# Mutating a nanobody against a Zoogloea Mor family protein

The surface this nanobody covers is almost entirely helical, with aliphatic and aromatic side chains lying among charged ones. It belongs to the target, a Mor transcription activator family protein from Zoogloea sp.

Target sequence: MGFEVARETTSPEDEAVLALLPPSLAELARVSSVAAALTLAREYGGRRIYIPEVMTEAHPLAVLIGYDAAMALSHHYPGDRPEIPMLRDWRAKVKANAIASARRAGRTQADLAREYGMTERGIRLAERRAEVVADVDQLDLF

Starting binder sequence: QVQLQESGGGLVQPGGSLRLSCAASGTISDIIIMGWYRQAPGKERELVASIFGGYATVYAESVEGRFTISRDNVKNTLYLQMNSLKPEDTAMYYCRDFSTTSWGQGTQVTVSS

The two are predicted to dock like this:
């Protein structure tokens, strides 16, 4: 047990940051840590990982994210194979939603193209992408 | 890997403005989530603002509408523009890379007449 600060996995700080992550990655972060989840996304984005029922310090996950975080994953998801989101893909979705919201608020394609360092065609493509993904509207709660 | 250094704090009157800077030793665009925290004497450290990918932001309720987080990938710098400052904003302010668990020394902001 030791010095456990019981609230470190669910602090208000962690919850606000978790809102910025894909939901599936936020779940992993909530169980382990934001730092562990971001590390998984960097190394395994777009792939499935295997979470063993019994974690050891030598296991690749424990080496990568630390034993305590890896143990927490094994405790909550023993034998599971979650798919790790690509943060690059999520970033594109967040960007598209932000662009679409600004357009609905009256900003012009030219202004947004300049602000985002994009072409006006790129702005239109982002708008179309946002129209297809209704769930992206939840990102406005950020 | 990437080291962050806060600056720009100081003494300011209520209603005044300051801009905090967080200089990165490396490529800041590789850091997907960054943010600013603050800690007032006798209180717990709290999130002030964070930014994902340069586009999505979250603000503490107490600072929304007054503070703006932004990122300059060319200068490798994260900013916190603080307007309409109040005595309650007095705190040590810290920049953070959310992929790590370490903290820097921070920069002091004091709002007092």

Numbering runs sequentially along each chain and follows no antibody scheme. All structures and binding outcomes here are computed, and none has been tested by experiment.

At the start, the binder's CDR1 loop rests on target Val17, Leu21, Leu38 and Leu87. CDR2 covers target Leu20, Trp90 and Val94, among others, while CDR3 meets target Val17, Val34 and Leu38. Each variant is built on the baseline, the best design so far, and compared with it.

## Ile33Arg, Tyr55Phe and Thr101Arg

If these mutations went into the binder, would the complex be more or less stable?

Result: Predicted to be far less stable, so the baseline stays.

In the baseline, binder Ile33 sits against target Val17, Leu21 and Leu38, binder Tyr55 meets target Lys95 and Tyr116, and binder Thr101 grazes target Ala35. The variant cannot be placed reliably on the target. Putting a charge into the nonpolar patch around position 33 is a plausible cause, though it is not tested alone.

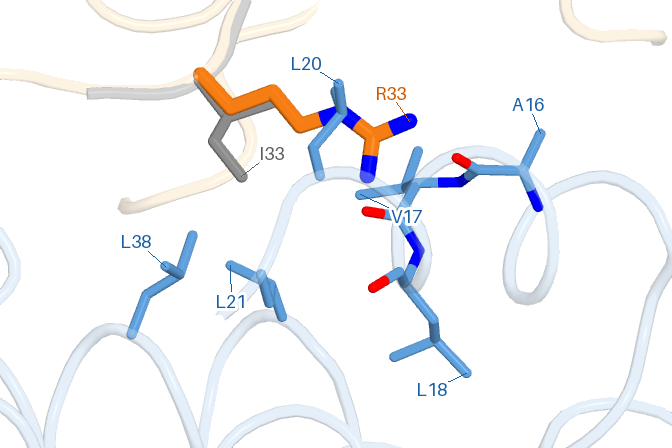
Ile33Arg, laid onto the baseline's pose, with the old side chain gray, the new one orange and target residues including Val17, Leu21 and Leu38 blue. These views use one predicted model apiece and draw its polar contacts as dashes; only those that persist from model to model count as bonds in the text.

## Ser29Gly, Ser50His and Thr101Phe

What is the verdict on this set: tighter, looser or the same binding?

Result: Looser, by prediction, and the set is dropped.

Three light contacts change. Binder Gly29 leaves target Arg91, while the larger His50 presses on target Ala16, Val17 and Leu20, and binder Phe101 on target Val34 and Ala35. Meanwhile binder Ile33 loses target Val17 and Leu38, so the new rings may gain their contacts at the expense of existing packing.

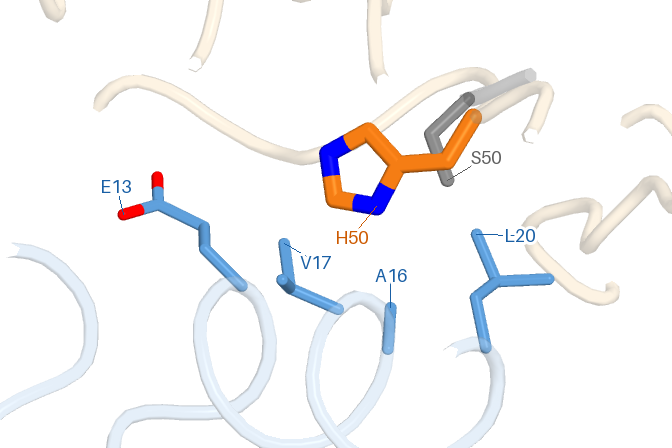
Ser50His beside target Glu13, Ala16, Val17 and Leu20.

## Tyr59Phe

Is Tyr59Phe neutral as far as binding goes?

Result: No, it is predicted to be beneficial, and it enters the baseline.

This mutation removes a hydroxyl from a CDR2 ring. Neither the old nor the new side chain touches the target consistently, so the contacts do not explain the gain.

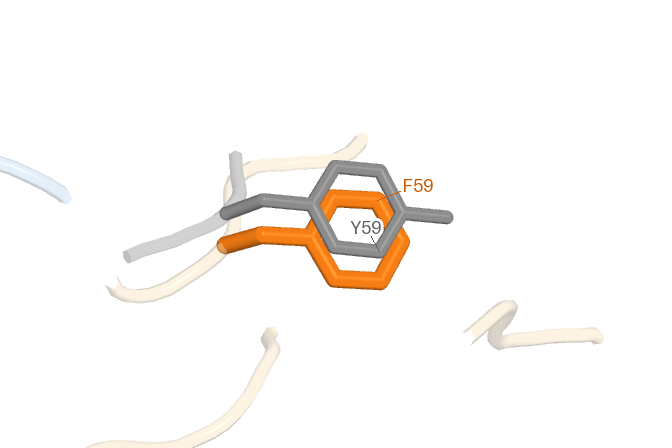
Tyr59Phe, with no target residue near enough to be drawn.

## Ser29Lys, Ile33Thr and Thr57Leu

What do these mutations do to the strength of the complex?

Result: They are predicted to weaken it greatly, and none is kept.

Beforehand, binder Ser29 has a backbone hydrogen bond to target Arg91, and binder Thr57 has no lasting contact. No dependable binding geometry emerges for the variant. Lysine may be repelled by that arginine, and threonine at 33 may be too small and polar for target Val17, Leu21 and Leu38.

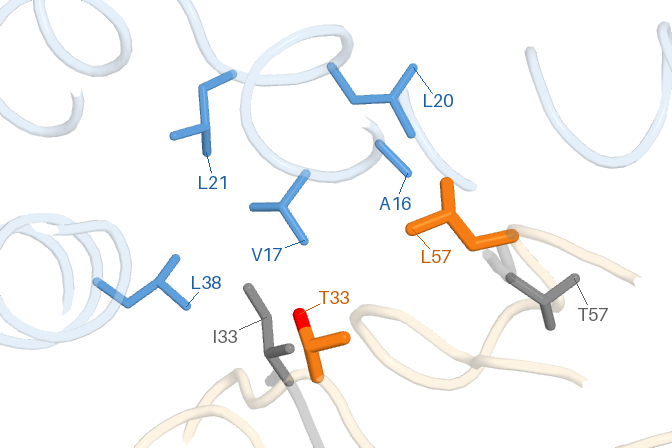
Ile33Thr and Thr57Leu with target Ala16, Val17, Leu20, Leu21 and Leu38.

## Ile33Ala, Val58Asn and Thr100Ser

After these mutations, does the binder attach better than before?

Result: No, it is expected to attach much less well. The baseline stands.

Binder Ala33 only brushes target Leu38, giving up isoleucine's broader packing. Binder Asn58 grazes target Ala16, where valine rests on both Ala16 and Leu20, and binder Ser100 loses a faint contact with target Ala35. Binder Ile32, Leu47 and Phe52 also shed contacts. Too little nonpolar bulk at 33 is a reasonable suspect.

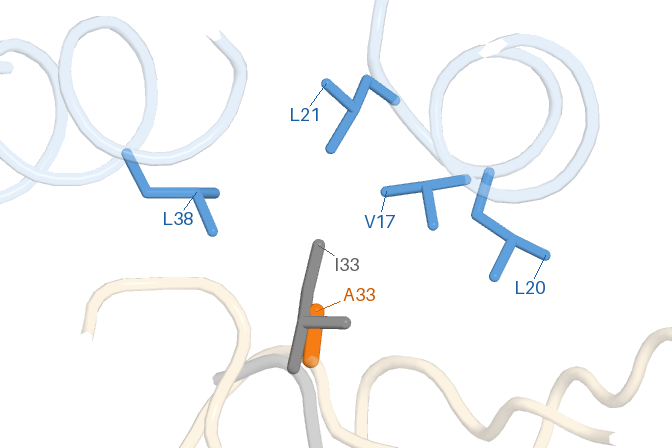
Ile33Ala facing target Val17, Leu20, Leu21 and Leu38.

## Gly53Leu, Ala56Pro and Val58Asn

Would these CDR2 mutations compromise the binder's hold?

Result: Unlikely; the hold is predicted to tighten. All three join the baseline.

Where glycine hardly reaches target Arg91, binder Leu53 lies against it and makes a backbone hydrogen bond to it. Arginine's long hydrocarbon stem can suit a nonpolar neighbor. Binder Pro56 trades light contacts with target Leu20 and Val94 for equally light ones with Ala98 and Tyr116, and may stiffen the loop. Binder Asn58 stays on target Leu20 and hydrogen-bonds to the backbone of target Ala16. Val58Asn also appears in the previous, poorer variant, so its own contribution is unclear.

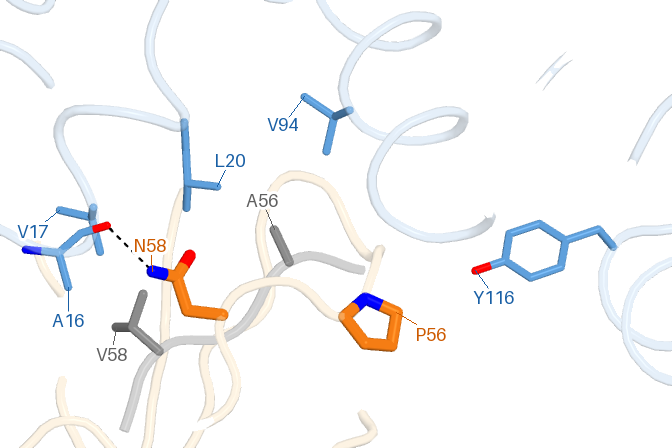
Val58Asn and Ala56Pro with target Ala16, Leu20, Val94 and Tyr116.

## Asp30Asn, Asn58Ile and Phe98Glu

With these mutations in the binder, would the complex be more or less stable?

Result: Much less stable, as modelled, so they are discarded.

Binder Phe98 in CDR3 covers target Val17 and Val34, whereas glutamate merely skims target Ala35. A carboxylate probably suits those valines poorly. Binder Ile58 touches target Ala16 but loses asparagine's hydrogen bond, and binder Asn30 loses a slight contact with target Arg42. Any of the three could contribute.

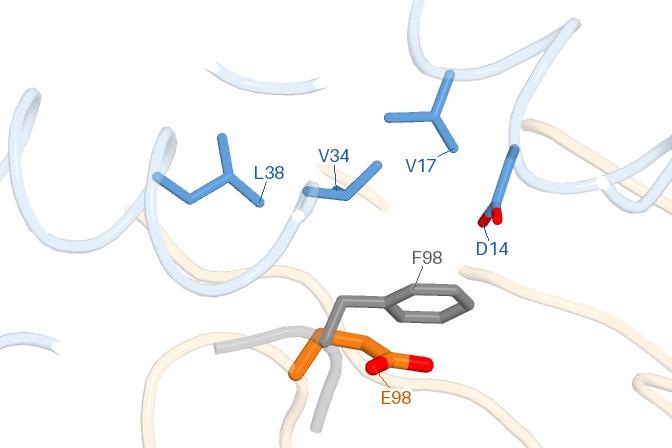
Phe98Glu near target Asp14, Val17, Val34 and Leu38.

## Thr57Gln, Asn58Asp and Phe98Ile

Does this variant give tighter, looser or the same binding?

Result: Far looser in the prediction, leaving the baseline unchanged.

In the baseline, binder Thr57 and Asn58 both lean on target Leu20. The variant's placement is too uncertain to show new contacts. Aspartate's side chain cannot donate a hydrogen bond to the backbone of target Ala16, and isoleucine, branched close to the main chain, may fit target Val17 and Val34 less well than phenylalanine.

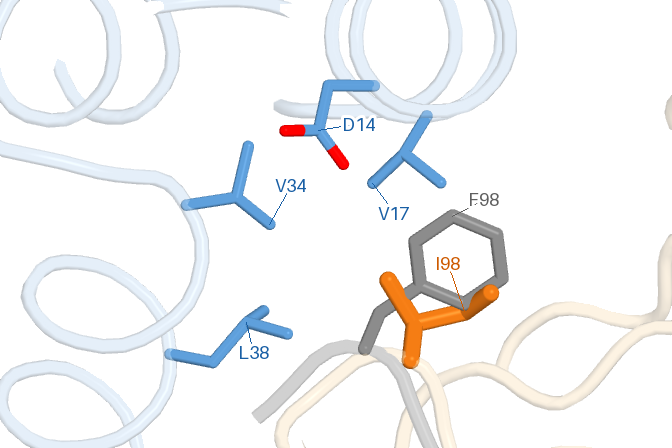
Phe98Ile near target Asp14, Val17, Val34 and Leu38.

## Ser50Ala, Thr57Gln and Phe98Leu

Is this combination neutral for binding?

Result: No, it is computed to be beneficial and becomes the baseline.

The mutated residues explain little. Binder Ala50 loses a faint contact with target Leu20, binder Gln57 keeps threonine's packing on that leucine, and binder Leu98 only lightly touches target Val17, Val34, Ala35 and Leu38.

The gain may come from the interface resettling. Binder Leu53 now reaches target Trp90, binder Phe59 reaches target Ala16, and binder Tyr37 switches its hydrogen bond from the backbone of target Glu13 to Asp14. Binder Asn58 loses its bond to target Ala16, suggesting that this bond is dispensable.

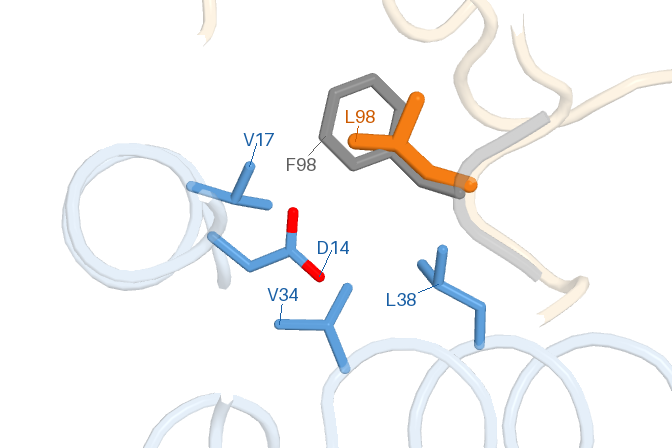
Phe98Leu near target Asp14, Val17, Val34 and Leu38.

## Ile32Val, Leu53Ile and Tyr55Gln

How do these mutations affect the strength of the complex?

Result: They sharply weaken the modelled complex and are not kept.

Binder Val32 retains target Leu87 but loses Leu38 and Arg42. Binder Ile53 also holds only target Leu87, losing Trp90, Arg91 and the backbone hydrogen bond. Binder Gln55 gives up tyrosine's packing with target Arg91, Val94, Lys95 and Tyr116. The salt bridge from binder Arg96 to target Asp14 goes too, so the damage is probably shared.

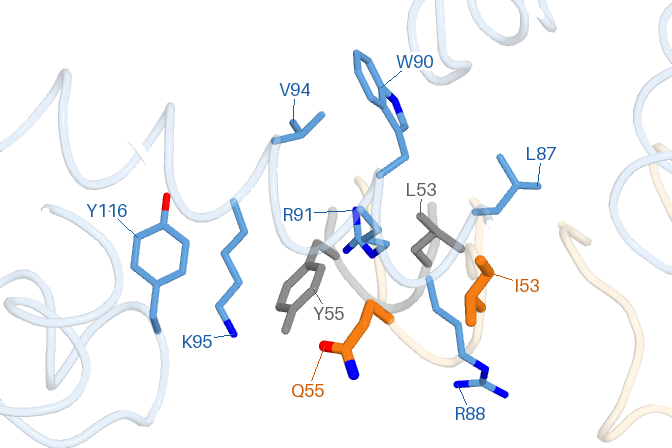
Leu53Ile and Tyr55Gln with target Leu87, Trp90, Arg91, Val94, Lys95 and Tyr116.

## Phe52Glu

Does the binder attach better after Phe52Glu?

Result: No, it is predicted to attach far less well. Phe52 stays.

This CDR2 ring nestles among target Leu20, Leu21, Trp90 and Val94. Glutamate loses them all and only grazes target Arg91, while binder Leu53 loses its backbone bond to that arginine. A nearby opposite charge apparently cannot make up for the lost hydrophobic packing.

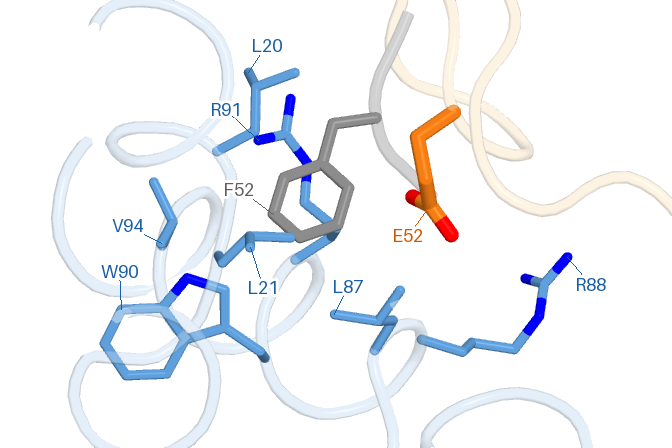
Phe52Glu among target Leu20, Leu21, Trp90, Arg91 and Val94.

## Leu53Val, Phe59Tyr and Thr100Ser

Would these mutations compromise the binder's hold?

Result: Yes, severely, according to the prediction. The baseline remains.

The shorter binder Val53 still touches target Arg91 but loses the backbone bond, along with target Leu87 and Trp90. Binder Tyr59 lacks phenylalanine's contacts with target Ala16 and Leu20, perhaps because its hydroxyl suits them poorly. Binder Ser100 brushes target Ala35 just as threonine does, making positions 53 and 59 the likelier causes.

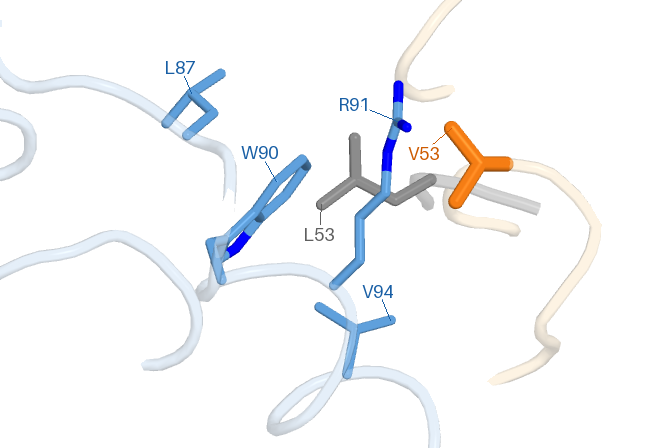
Leu53Val against target Leu87, Trp90, Arg91 and Val94.

## Ser99Arg

Would Ser99Arg make the complex more or less stable?

Result: Less stable, as computed, so it is dropped.

Binder Ser99 in CDR3 rests on target Leu38. Arginine keeps that contact and extends to target Arg42, bringing positive charges together, while binder Leu53 loses target Trp90. Both repulsion and added bulk may matter.

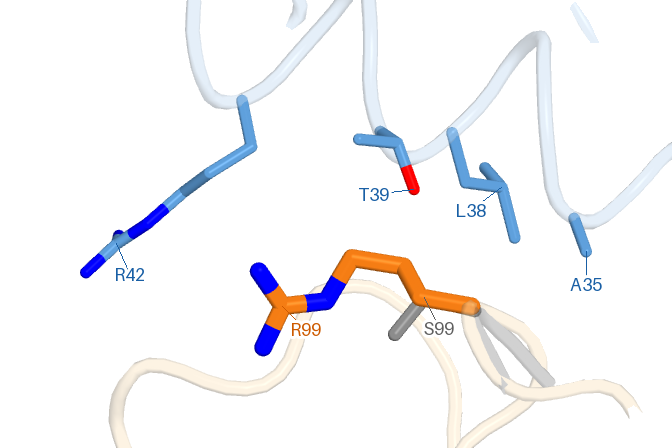
Ser99Arg beside target Ala35, Leu38, Thr39 and Arg42.

## Leu53Phe

What is the verdict on Leu53Phe: tighter, looser or the same?

Result: Predicted binding is looser, and Leu53 is retained.

The ring keeps target Leu87, Trp90 and Arg91 and adds Val94. However, the backbone hydrogen bond to target Arg91 disappears, and binder Ile32 leaves target Leu38. The larger side chain may nudge the loops out of their better fit.

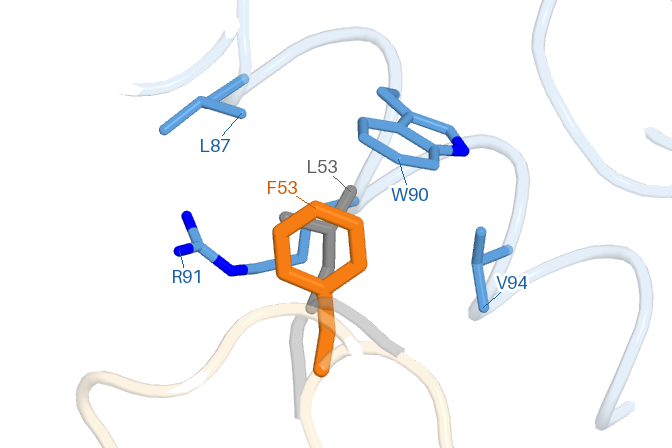
Leu53Phe against target Leu87, Trp90, Arg91 and Val94.

## Ser99Tyr

Is Ser99Tyr a neutral change for binding?

Result: No, it is predicted to be detrimental. Ser99 stays.

Tyrosine keeps serine's contact with target Leu38, hydrogen-bonds to its backbone and adds target Thr39 and Arg42. Yet binder Ile32 loses target Leu38 and Arg42. Since uncharged tyrosine and charged arginine both do worse than serine, size is a plausible common problem.

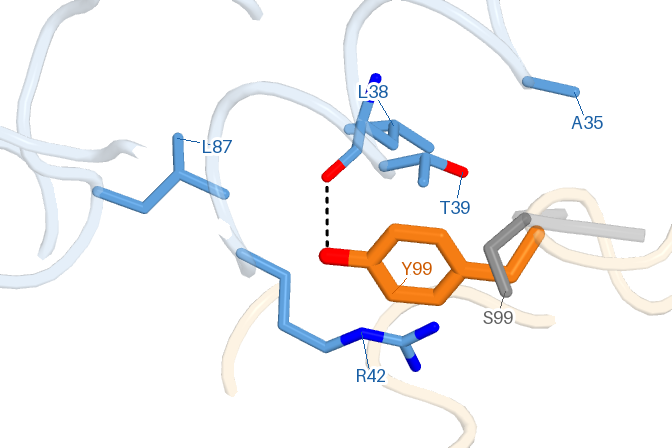
Ser99Tyr beside target Ala35, Leu38, Thr39, Arg42 and Leu87.

## What this target wants from a binder

The best design comes from the Ser50Ala, Thr57Gln and Phe98Leu variant, and also carries Gly53Leu, Ala56Pro, Val58Asn and Tyr59Phe. Its interface is modelled with confidence, and its predicted binding is far better than that of the starting design.

Final binder sequence: QVQLQESGGGLVQPGGSLRLSCAASGTISDIIIMGWYRQAPGKERELVAAIFLGYPQNFAESVEGRFTISRDNVKNTLYLQMNSLKPEDTAMYYCRDLSTTSWGQGTQVTVSS

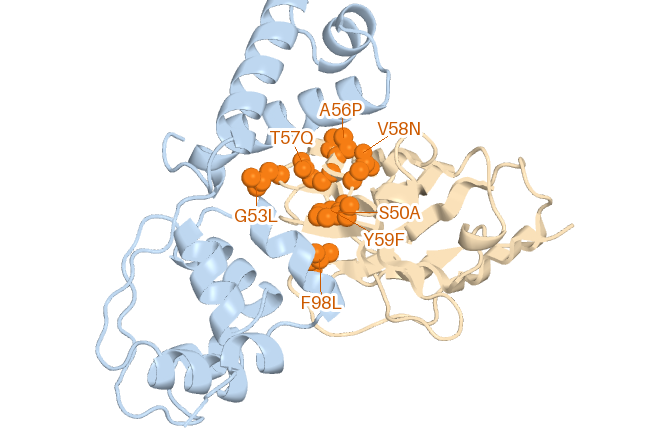
The whole final complex, with the target pale blue, the binder pale orange and side chains that differ from the start as orange spheres.

The predictions favor a hydrophobic center built on CDR2. Single mutations support binder Phe52 over glutamate against target Leu20, Leu21, Trp90 and Val94, Leu53 over phenylalanine beside target Arg91, and Phe59 over tyrosine.

Evidence from combined mutations is less direct. It favors isoleucine at binder 32 and 33 around target Leu38, tyrosine at binder 55 against target Lys95 and Tyr116, and leucine over isoleucine or glutamate at binder 98. Binder Tyr37 and Arg96 supply polar links to target Asp14, though neither is varied.

The predictions also favor keeping a small residue at binder 99, near target Arg42. They argue against charge on the nonpolar patches, shorter side chains at binder 33, valine or isoleucine at binder 53, and extra bulk that wins new contacts by displacing its neighbors' packing.